Designing a minibinder against an Actinomycetaceae thioredoxin

How does a small protein hold on to a surface made largely of alanines, leucines and other nonpolar residues, with a few polar groups among them? It has to cover the oily parts while leaving the polar ones with partners or water. That is the problem at this site on thioredoxin from Actinomycetaceae, approached here with an 82-residue binder. All structures are generated by a model, and the effects on binding are predicted from them, not measured.

Target sequence: MATLEITTENLQDTIEKNDIVFLDFWADWCPPCRAFGPVFEAASREHPEMVFGKVDTESQPALAAAFKITSIPTLVAFRGGKQVFAQPGALNAQGLGRVIAEVAQ

Starting binder: DPNLSESERIFLEFLRELLKNKSSPRFIAIIVRNRPDSPEMREAIKEVFREALRSREYDREHVRRAMRQAEREGVLDMSEVQ

Predicted structure:
């Protein structure tokens, strides 16, 4: 399953209608974001029951403000409609796998 | 307001849009919880709700539900708004 583009128009429904949601806050000018993107996308295919959403901070400044995003990439997770994780920095596949396992517990 | 950063002004405009669009009270509470934490922002957020209660652009009952949800979750003290 591919990643979902997240905007101010669909964030509410996404976190309210899905049990586990990960958000990758990113931008084109960000080399670590480009390294993390494929890792995030691969995880989305491994976990079809979860939502993996990408938030382009250039086109979604309101979402960046609302989540106090001051560095990118930043990974945010919701479970049951509540934020349960936020960490700046690119993760490799093993690191992301550990975060996913912790959020799913 | 000249005392607010650009990021803070963007946040407040987003909150106004959520209220105008009658976004769910739970979602609004999530957004308010993530606010920049300063006395200035707390007061600015309260003023947004105050303005919304006075304005025809907003659904008053929806605004009250959003305020109650934020207060119920301990996100912001709304006792001084009404």
């Amino acid at each position: 399953m591919a990643t979902l583009e997240i905007t101010t128009e669909n964030l509410q429904d996404t976190i309210e209608k899905n049990d586990i949601v990960f958000l990758d806050f990113w931008a084109d000018w960000c080399p670590p974001c480009r390294a993390f993107g494929p890792v995030f996308e691969a995880a989305s295919r491994e976990h079809p029951e979860m939502v993996f959403g990408k938030v382009d901070t250039e086109s979604q400044p309101a979402l960046a403000a609302a989540f106090k995003i001051t560095s990118i990439p930043t990974l945010v997770a919701f479970r049951g409609g509540k934020q349960v994780f936020a960490q700046p920095g690119a993760l490799n596949a093993q690191g992301l796998g550990r975060v996913i396992a912790e959020v799913a517990q | 307001d000249p005392n607010l950063s650009e990021s803070e002004r963007i946040f407040l405009e987003f909150l106004r849009e959520l209220l105008k669009n009658k976004s769910s009270p739970r979602f609004i509470a999530i957004i308010v919880r993530n606010r920049p934490d300063s006395p200035e922002m707390r007061e600015a957020i309260k003023e947004v709700f105050r303005e919304a209660l006075r304005s025809r652009e907003y659904d008053r009952e929806h605004v009250r539900r959003a305020m109650r949800q934020a207060e119920r979750e301990g996100v912001l003290d709304m006792s001084e708004v009404q």

At the start, the binder's first helix lays I10, F11 and F14 against the target helix that runs through A62 and A66, with F14 also reaching the target's T8. On the binder's second helix, F27 meets the target's L11, Q12 and I15, while I30, I31 and N34 cover the target's F78, A66 and F67 respectively. Each round makes replacements in the binder and compares the result with the parent, the best design so far.

What does R26K, early in the second helix, do? Predicted binding is unchanged, and the parent stays. The arginine sits near the target's K82, a like charge, whereas the lysine has no lasting contact. Easing that encounter brings no evident benefit, so it probably costs little.

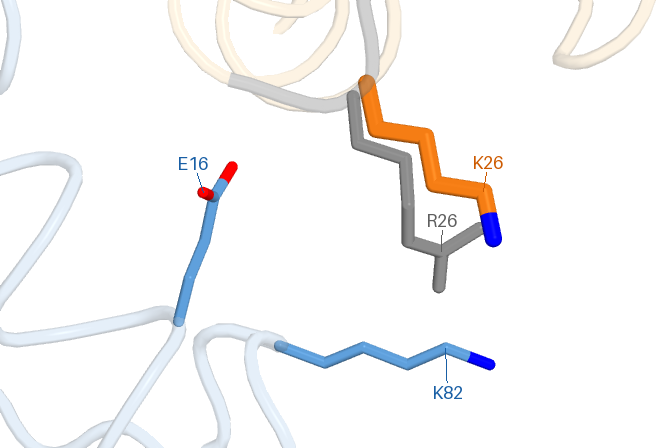
R26K near the target's E16 and K82, with the old side chain gray, the new one orange and target residues blue. Here and below, any dashes link polar atoms that lie close in one sampled model; the description keeps to bonds found in a majority of the models.

How do F27S and I31S, both on the second helix, fare together? The variant is far less likely to bind, by the model, which cannot place it with confidence. In the parent, F27 covers the target's L11, Q12 and I15, and I31 rests on its A66. Small, polar serines presumably leave these surfaces bare, though the loss cannot be divided between them.

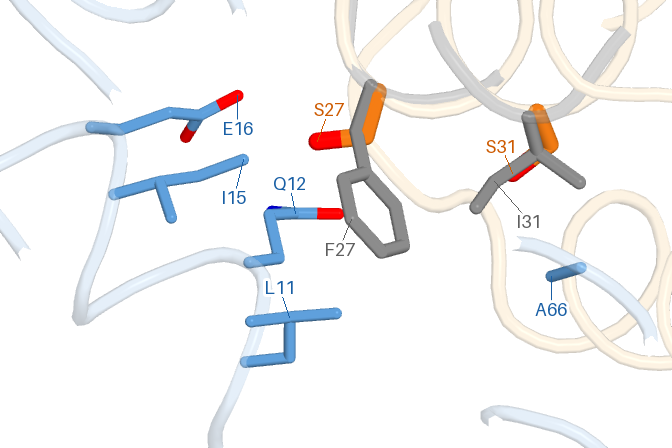
F27S and I31S overlaid on the parent's pose, with the target's L11, Q12, I15, E16 and A66.

What about S24P and R35M, at opposite ends of that helix? Predicted binding is greatly reduced, with no dependable binding position. The parent's S24 makes a backbone hydrogen bond with the target's Q12 and also bonds to E16, while its R35 only grazes the target's K68. Proline has neither a hydroxyl nor a backbone NH, a plausible cause, but the methionine may contribute too.

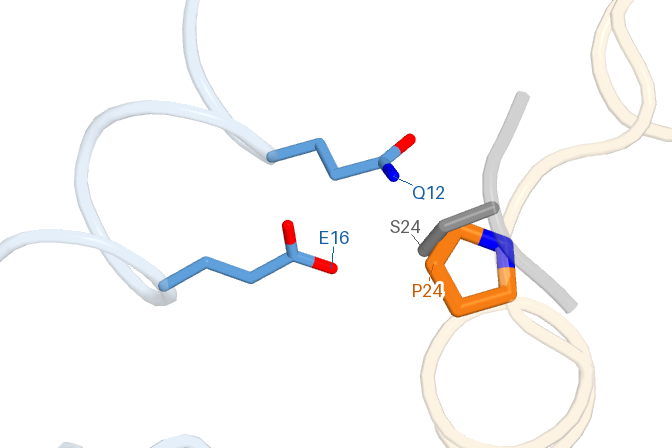
S24P beside the target's Q12 and E16.

Suppose S7Y on the first helix is paired with R26E? The result is expected to be a weaker binder. Where serine just brushes the target's A65, tyrosine lies against A64, A65 and K68 and hydrogen bonds to their backbone and that of I69. The glutamate finds no regular partner, despite the target's K82 nearby. These contacts do not explain the decline, and they warn against judging a design by how much it touches.

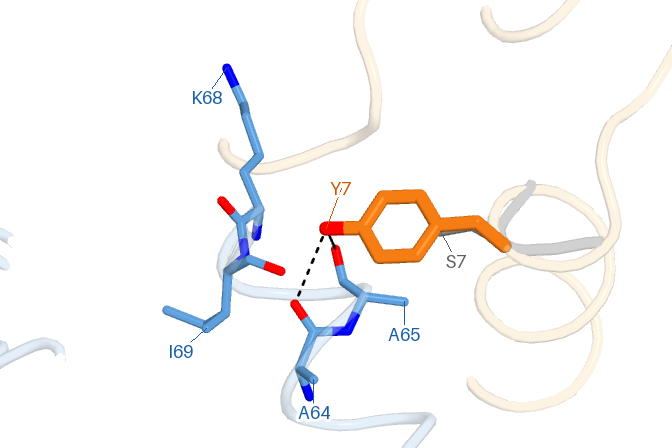
S7Y with the target's A64, A65, K68 and I69.

Does S23K, in the loop between these helices, make a difference? Predicted binding stays about level. Lysine's long chain rests on the target's Q12, which serine hardly reaches, but this is not enough to displace the parent.

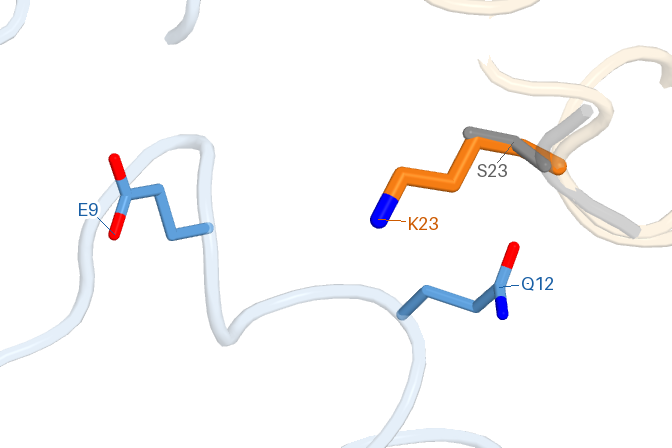
S23K near the target's E9 and Q12.

What happens with F11A on the first helix and E57K in a later loop? Predicted binding is improved, and this becomes the parent. F11 lies on the target's A65 and A66, while alanine keeps only A65. Meanwhile the binder's I10 gains the target's A65, and its I30 gains F67. Losing the ring may let the helices settle differently. Position 57 stays clear of the target, but its charge reversal could still matter, so neither replacement takes sole credit.

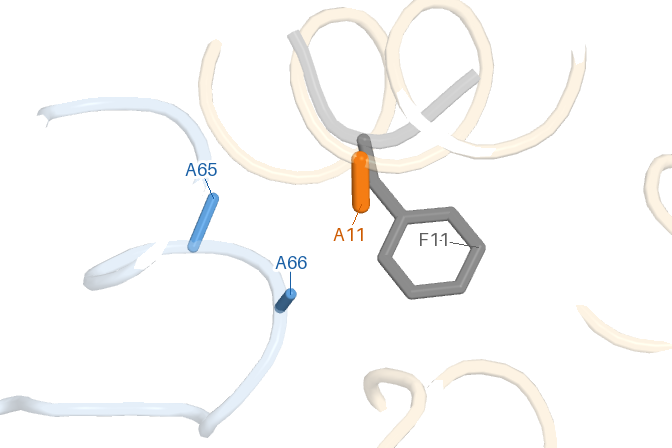
F11A facing the target's A65 and A66.

What follows from F14V and I30G, one on each of the first two helices? The pair is expected to hurt badly, and no reliable complex emerges. The parent's F14 spans the target's T8, A62, L63 and A66, and its I30 lies against F67 and F78. Valine has less reach, and glycine offers no side chain and tends to loosen helices, so either could undermine the nonpolar center.

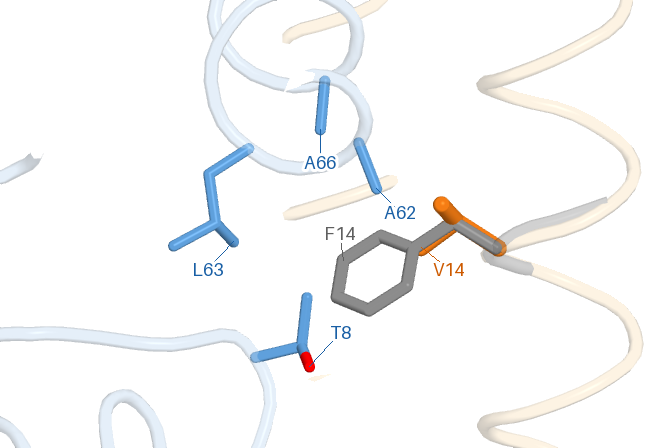
F14V overlaid on the parent's pose, with the target's T8, A62, L63 and A66.

Where does E40D, on the third helix, lead? Predicted binding is greatly improved, making this the new parent. Neither acid holds a contact with the target. The difference appears at the binder's R35, which now hydrogen bonds to the backbone of the target's A65 and lies along A66 and K68. Arginine suits such a place, with a nonpolar stem and a tip that can bond to a backbone carbonyl. The shorter acid may act indirectly, by shifting the neighboring loop.

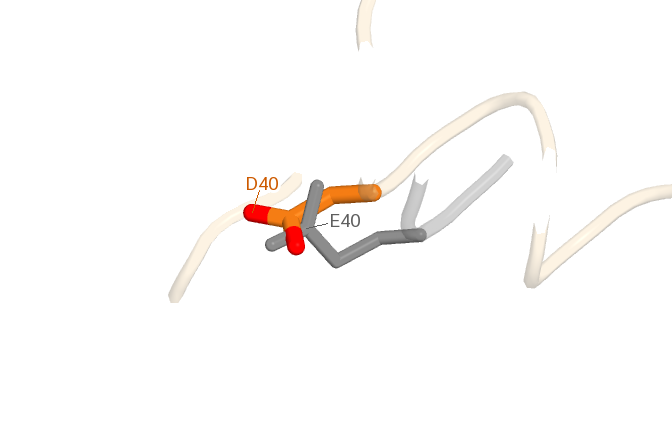
E40D, with no target residue close enough to draw.

How does S23K do alongside R72K, on the fourth helix? Predicted binding is essentially unchanged, so neither is kept. K23 again leans on the target's Q12, and position 72 engages nothing on the target with either side chain. The binder's R35 slips off the target's A66 but keeps its hydrogen bond.

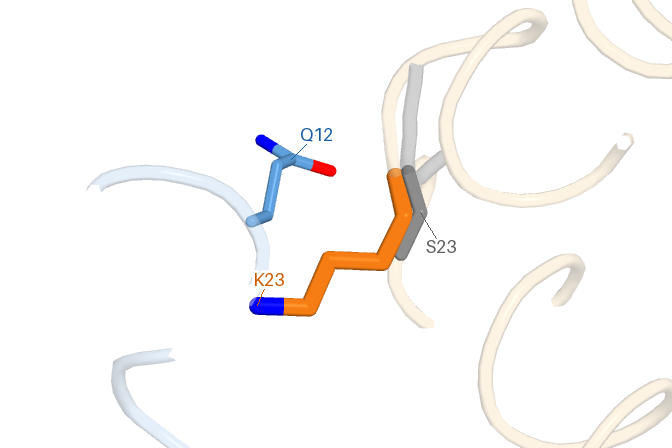
S23K beside the target's Q12.

And K20R, at the end of the first helix? The model finds it about as likely to bind as the parent, which remains. The positive charge is conserved, and neither residue settles against the target.

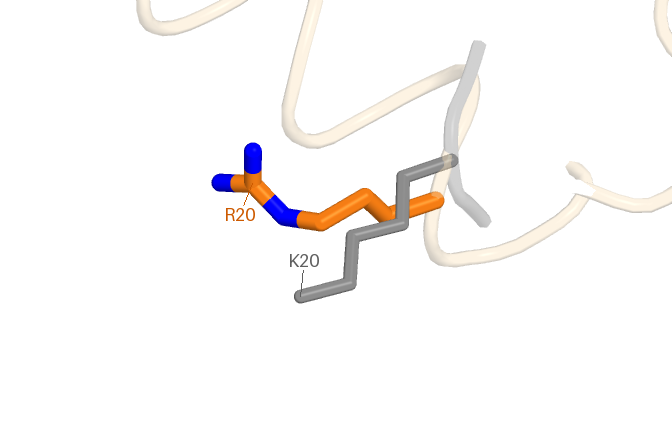
K20R, with no target residue within drawing range.

What comes of A44G in the third helix, with S55D in a later loop? The variant is expected to be a much weaker binder. Neither position contacts the target before or after, yet the binder's R35 loses its hold on the target's A65, A66 and K68. The binder's I31 gains the target's F67, evidently without compensating. Glycine may unsettle the structure supporting R35, although the aspartate cannot be ruled out.

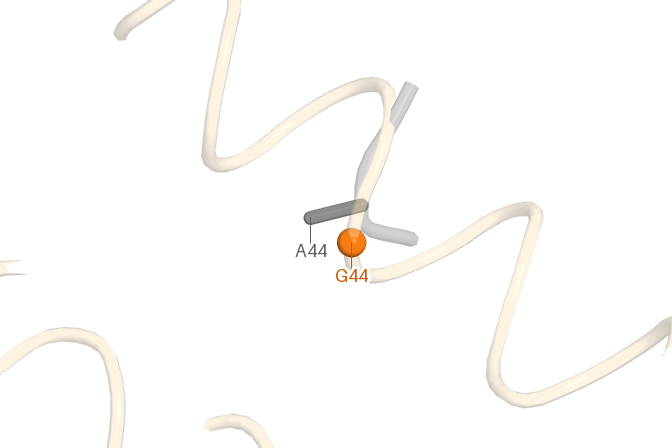
A44G, with no target residue near enough to show.

What is the effect of I10F and F27K, on the first and second helices? Predicted binding is sharply reduced, and the binder's placement becomes uncertain. The parent's I10 fits against the target's A62 and A65, where a ring might be too bulky. Lysine at 27 would bring a charge to the patch around the target's L11 and I15. Either is a reasonable suspect.

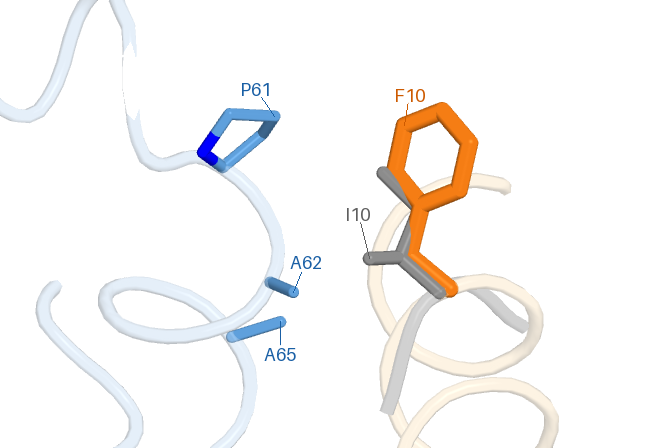
I10F overlaid on the parent's pose, with the target's P61, A62 and A65.

What does I10F do by itself? It too is expected to hurt severely, again leaving no trustworthy pose. The target's A62 and A65 have only methyl side chains, so the binder lies close to the helix backbone there, probably too close for phenylalanine. Since this replacement suffices for a large loss, the previous round says little about F27K.

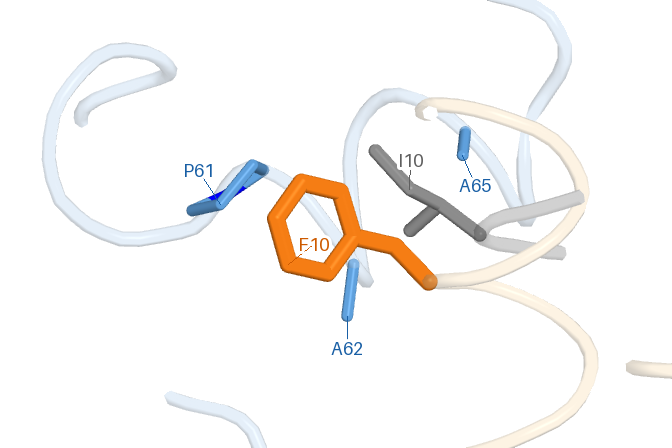
I10F against the target's P61, A62 and A65.

How about F27A with R35V? This design is far less likely to bind, by the model, and has no convincing docked arrangement. Alanine cannot match the ring's coverage of the target's L11, Q12 and I15. Valine cannot make arginine's side-chain bond to the target's A65 backbone, and has less length to lay along A66 and K68. Both losses may count.

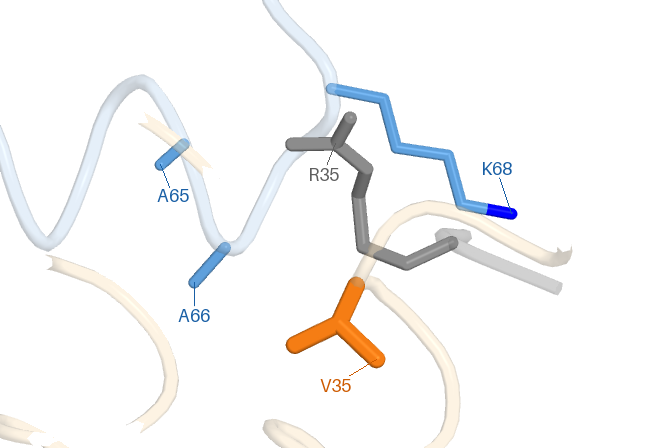
R35V with the target's A65, A66 and K68.

What does I30M change, on the second helix? Predicted binding is greatly reduced. Methionine still touches the target's F67 and F78, but the binder's R35 loses its hydrogen bond and its packing, while the binder's P36 comes to rest on the target's K68. Isoleucine's compact, branched shape may position the helix in a way that a longer, flexible chain does not.

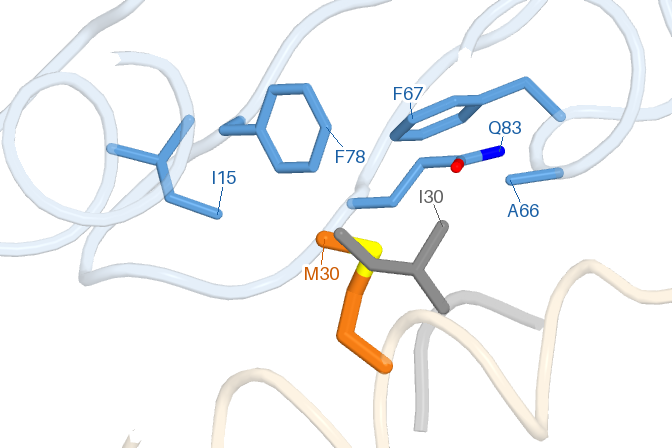
I30M among the target's I15, A66, F67, F78 and Q83.

What if S23K is combined with P36A, in the loop after the second helix? This is expected to be a stronger binder, and it becomes the parent. K23 rests on the target's Q12, position 36 has no persistent contact before or after, and the binder's I31 now reaches the target's F67. Because S23K was neutral earlier, freeing the loop from proline is a tempting explanation, but P36A is not tested alone.

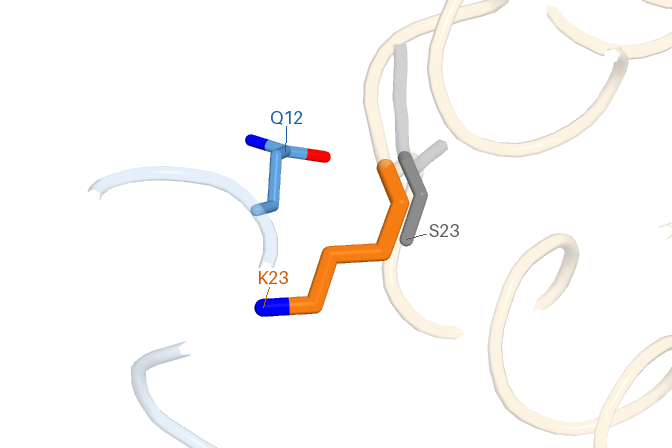
S23K next to the target's Q12.

How do F14M on the first helix and D37Y in that same loop compare? Predicted binding is reduced, so they are dropped. Methionine keeps the target's A62, L63 and A66 but misses T8. Tyrosine still lies against the target's K68 but cannot form aspartate's salt bridge with it. Each gives something up, and their shares are unknown.

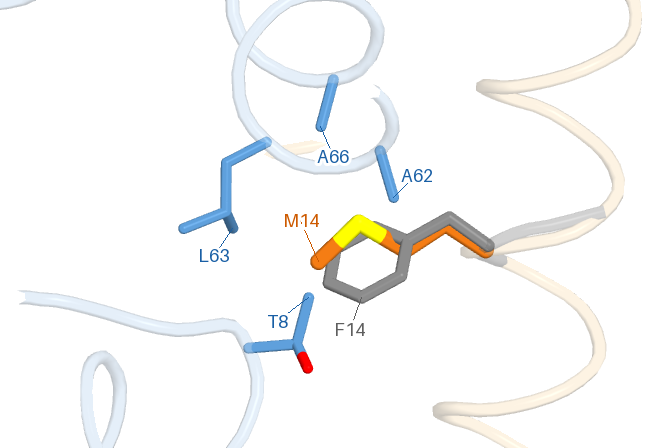
F14M with the target's T8, A62, L63 and A66.

Does E6R, early in the first helix, matter? Predicted binding is about the same, and the parent is retained. Neither side chain has a stable target contact, which may be why the charge can be reversed.

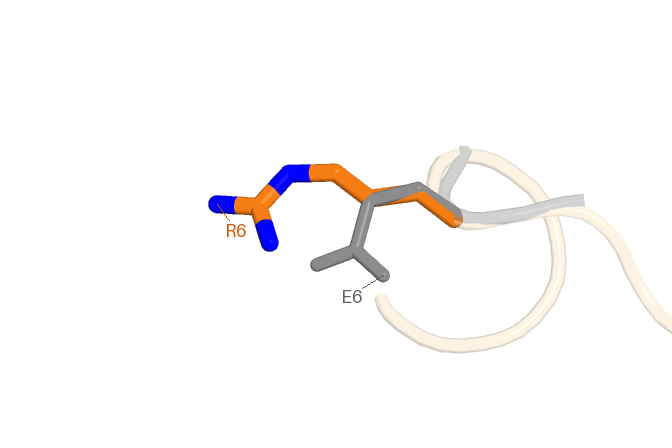
E6R, with no target residue close enough to appear.

The best design overall carries F11A, S23K, P36A, E40D and E57K. Its interface is modelled with confidence, and it is expected to be a far stronger binder than the start.

Final binder: DPNLSESERIALEFLRELLKNKKSPRFIAIIVRNRADSPDMREAIKEVFREALRSRKYDREHVRRAMRQAEREGVLDMSEVQ

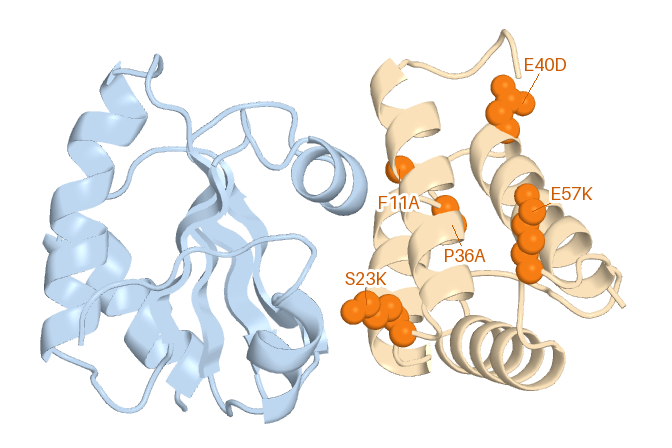
The final complex, with the target pale blue, the binder pale orange and side chains that differ from the start as orange spheres.

So what does this target want? The predictions favor a closely fitted nonpolar center on the binder: I10 and a small A11 against the target's alanine-rich helix, F14 reaching from the target's T8 to A66, F27 over its L11 and I15, and I30 and I31 around its F67. The evidence is most direct for isoleucine at 10 and 30, since the other positions change only in pairs.

Around that center, the favored design has specific polar partners: the binder's S24 with the target's Q12 and E16, N34 with the target's Q83, R35 with the target's A65 backbone, and D37 with the target's K68. Aspartate at 40 appears to support R35 without touching the target, while the swaps at 6, 20 and 72 make little predicted difference. The predictions argue against a ring at 10 or methionine at 30 and, less directly, against shrinking the central side chains, putting proline at 24 or introducing glycine into a helix. They also counsel against any replacement, however distant, that pulls R35 off the target.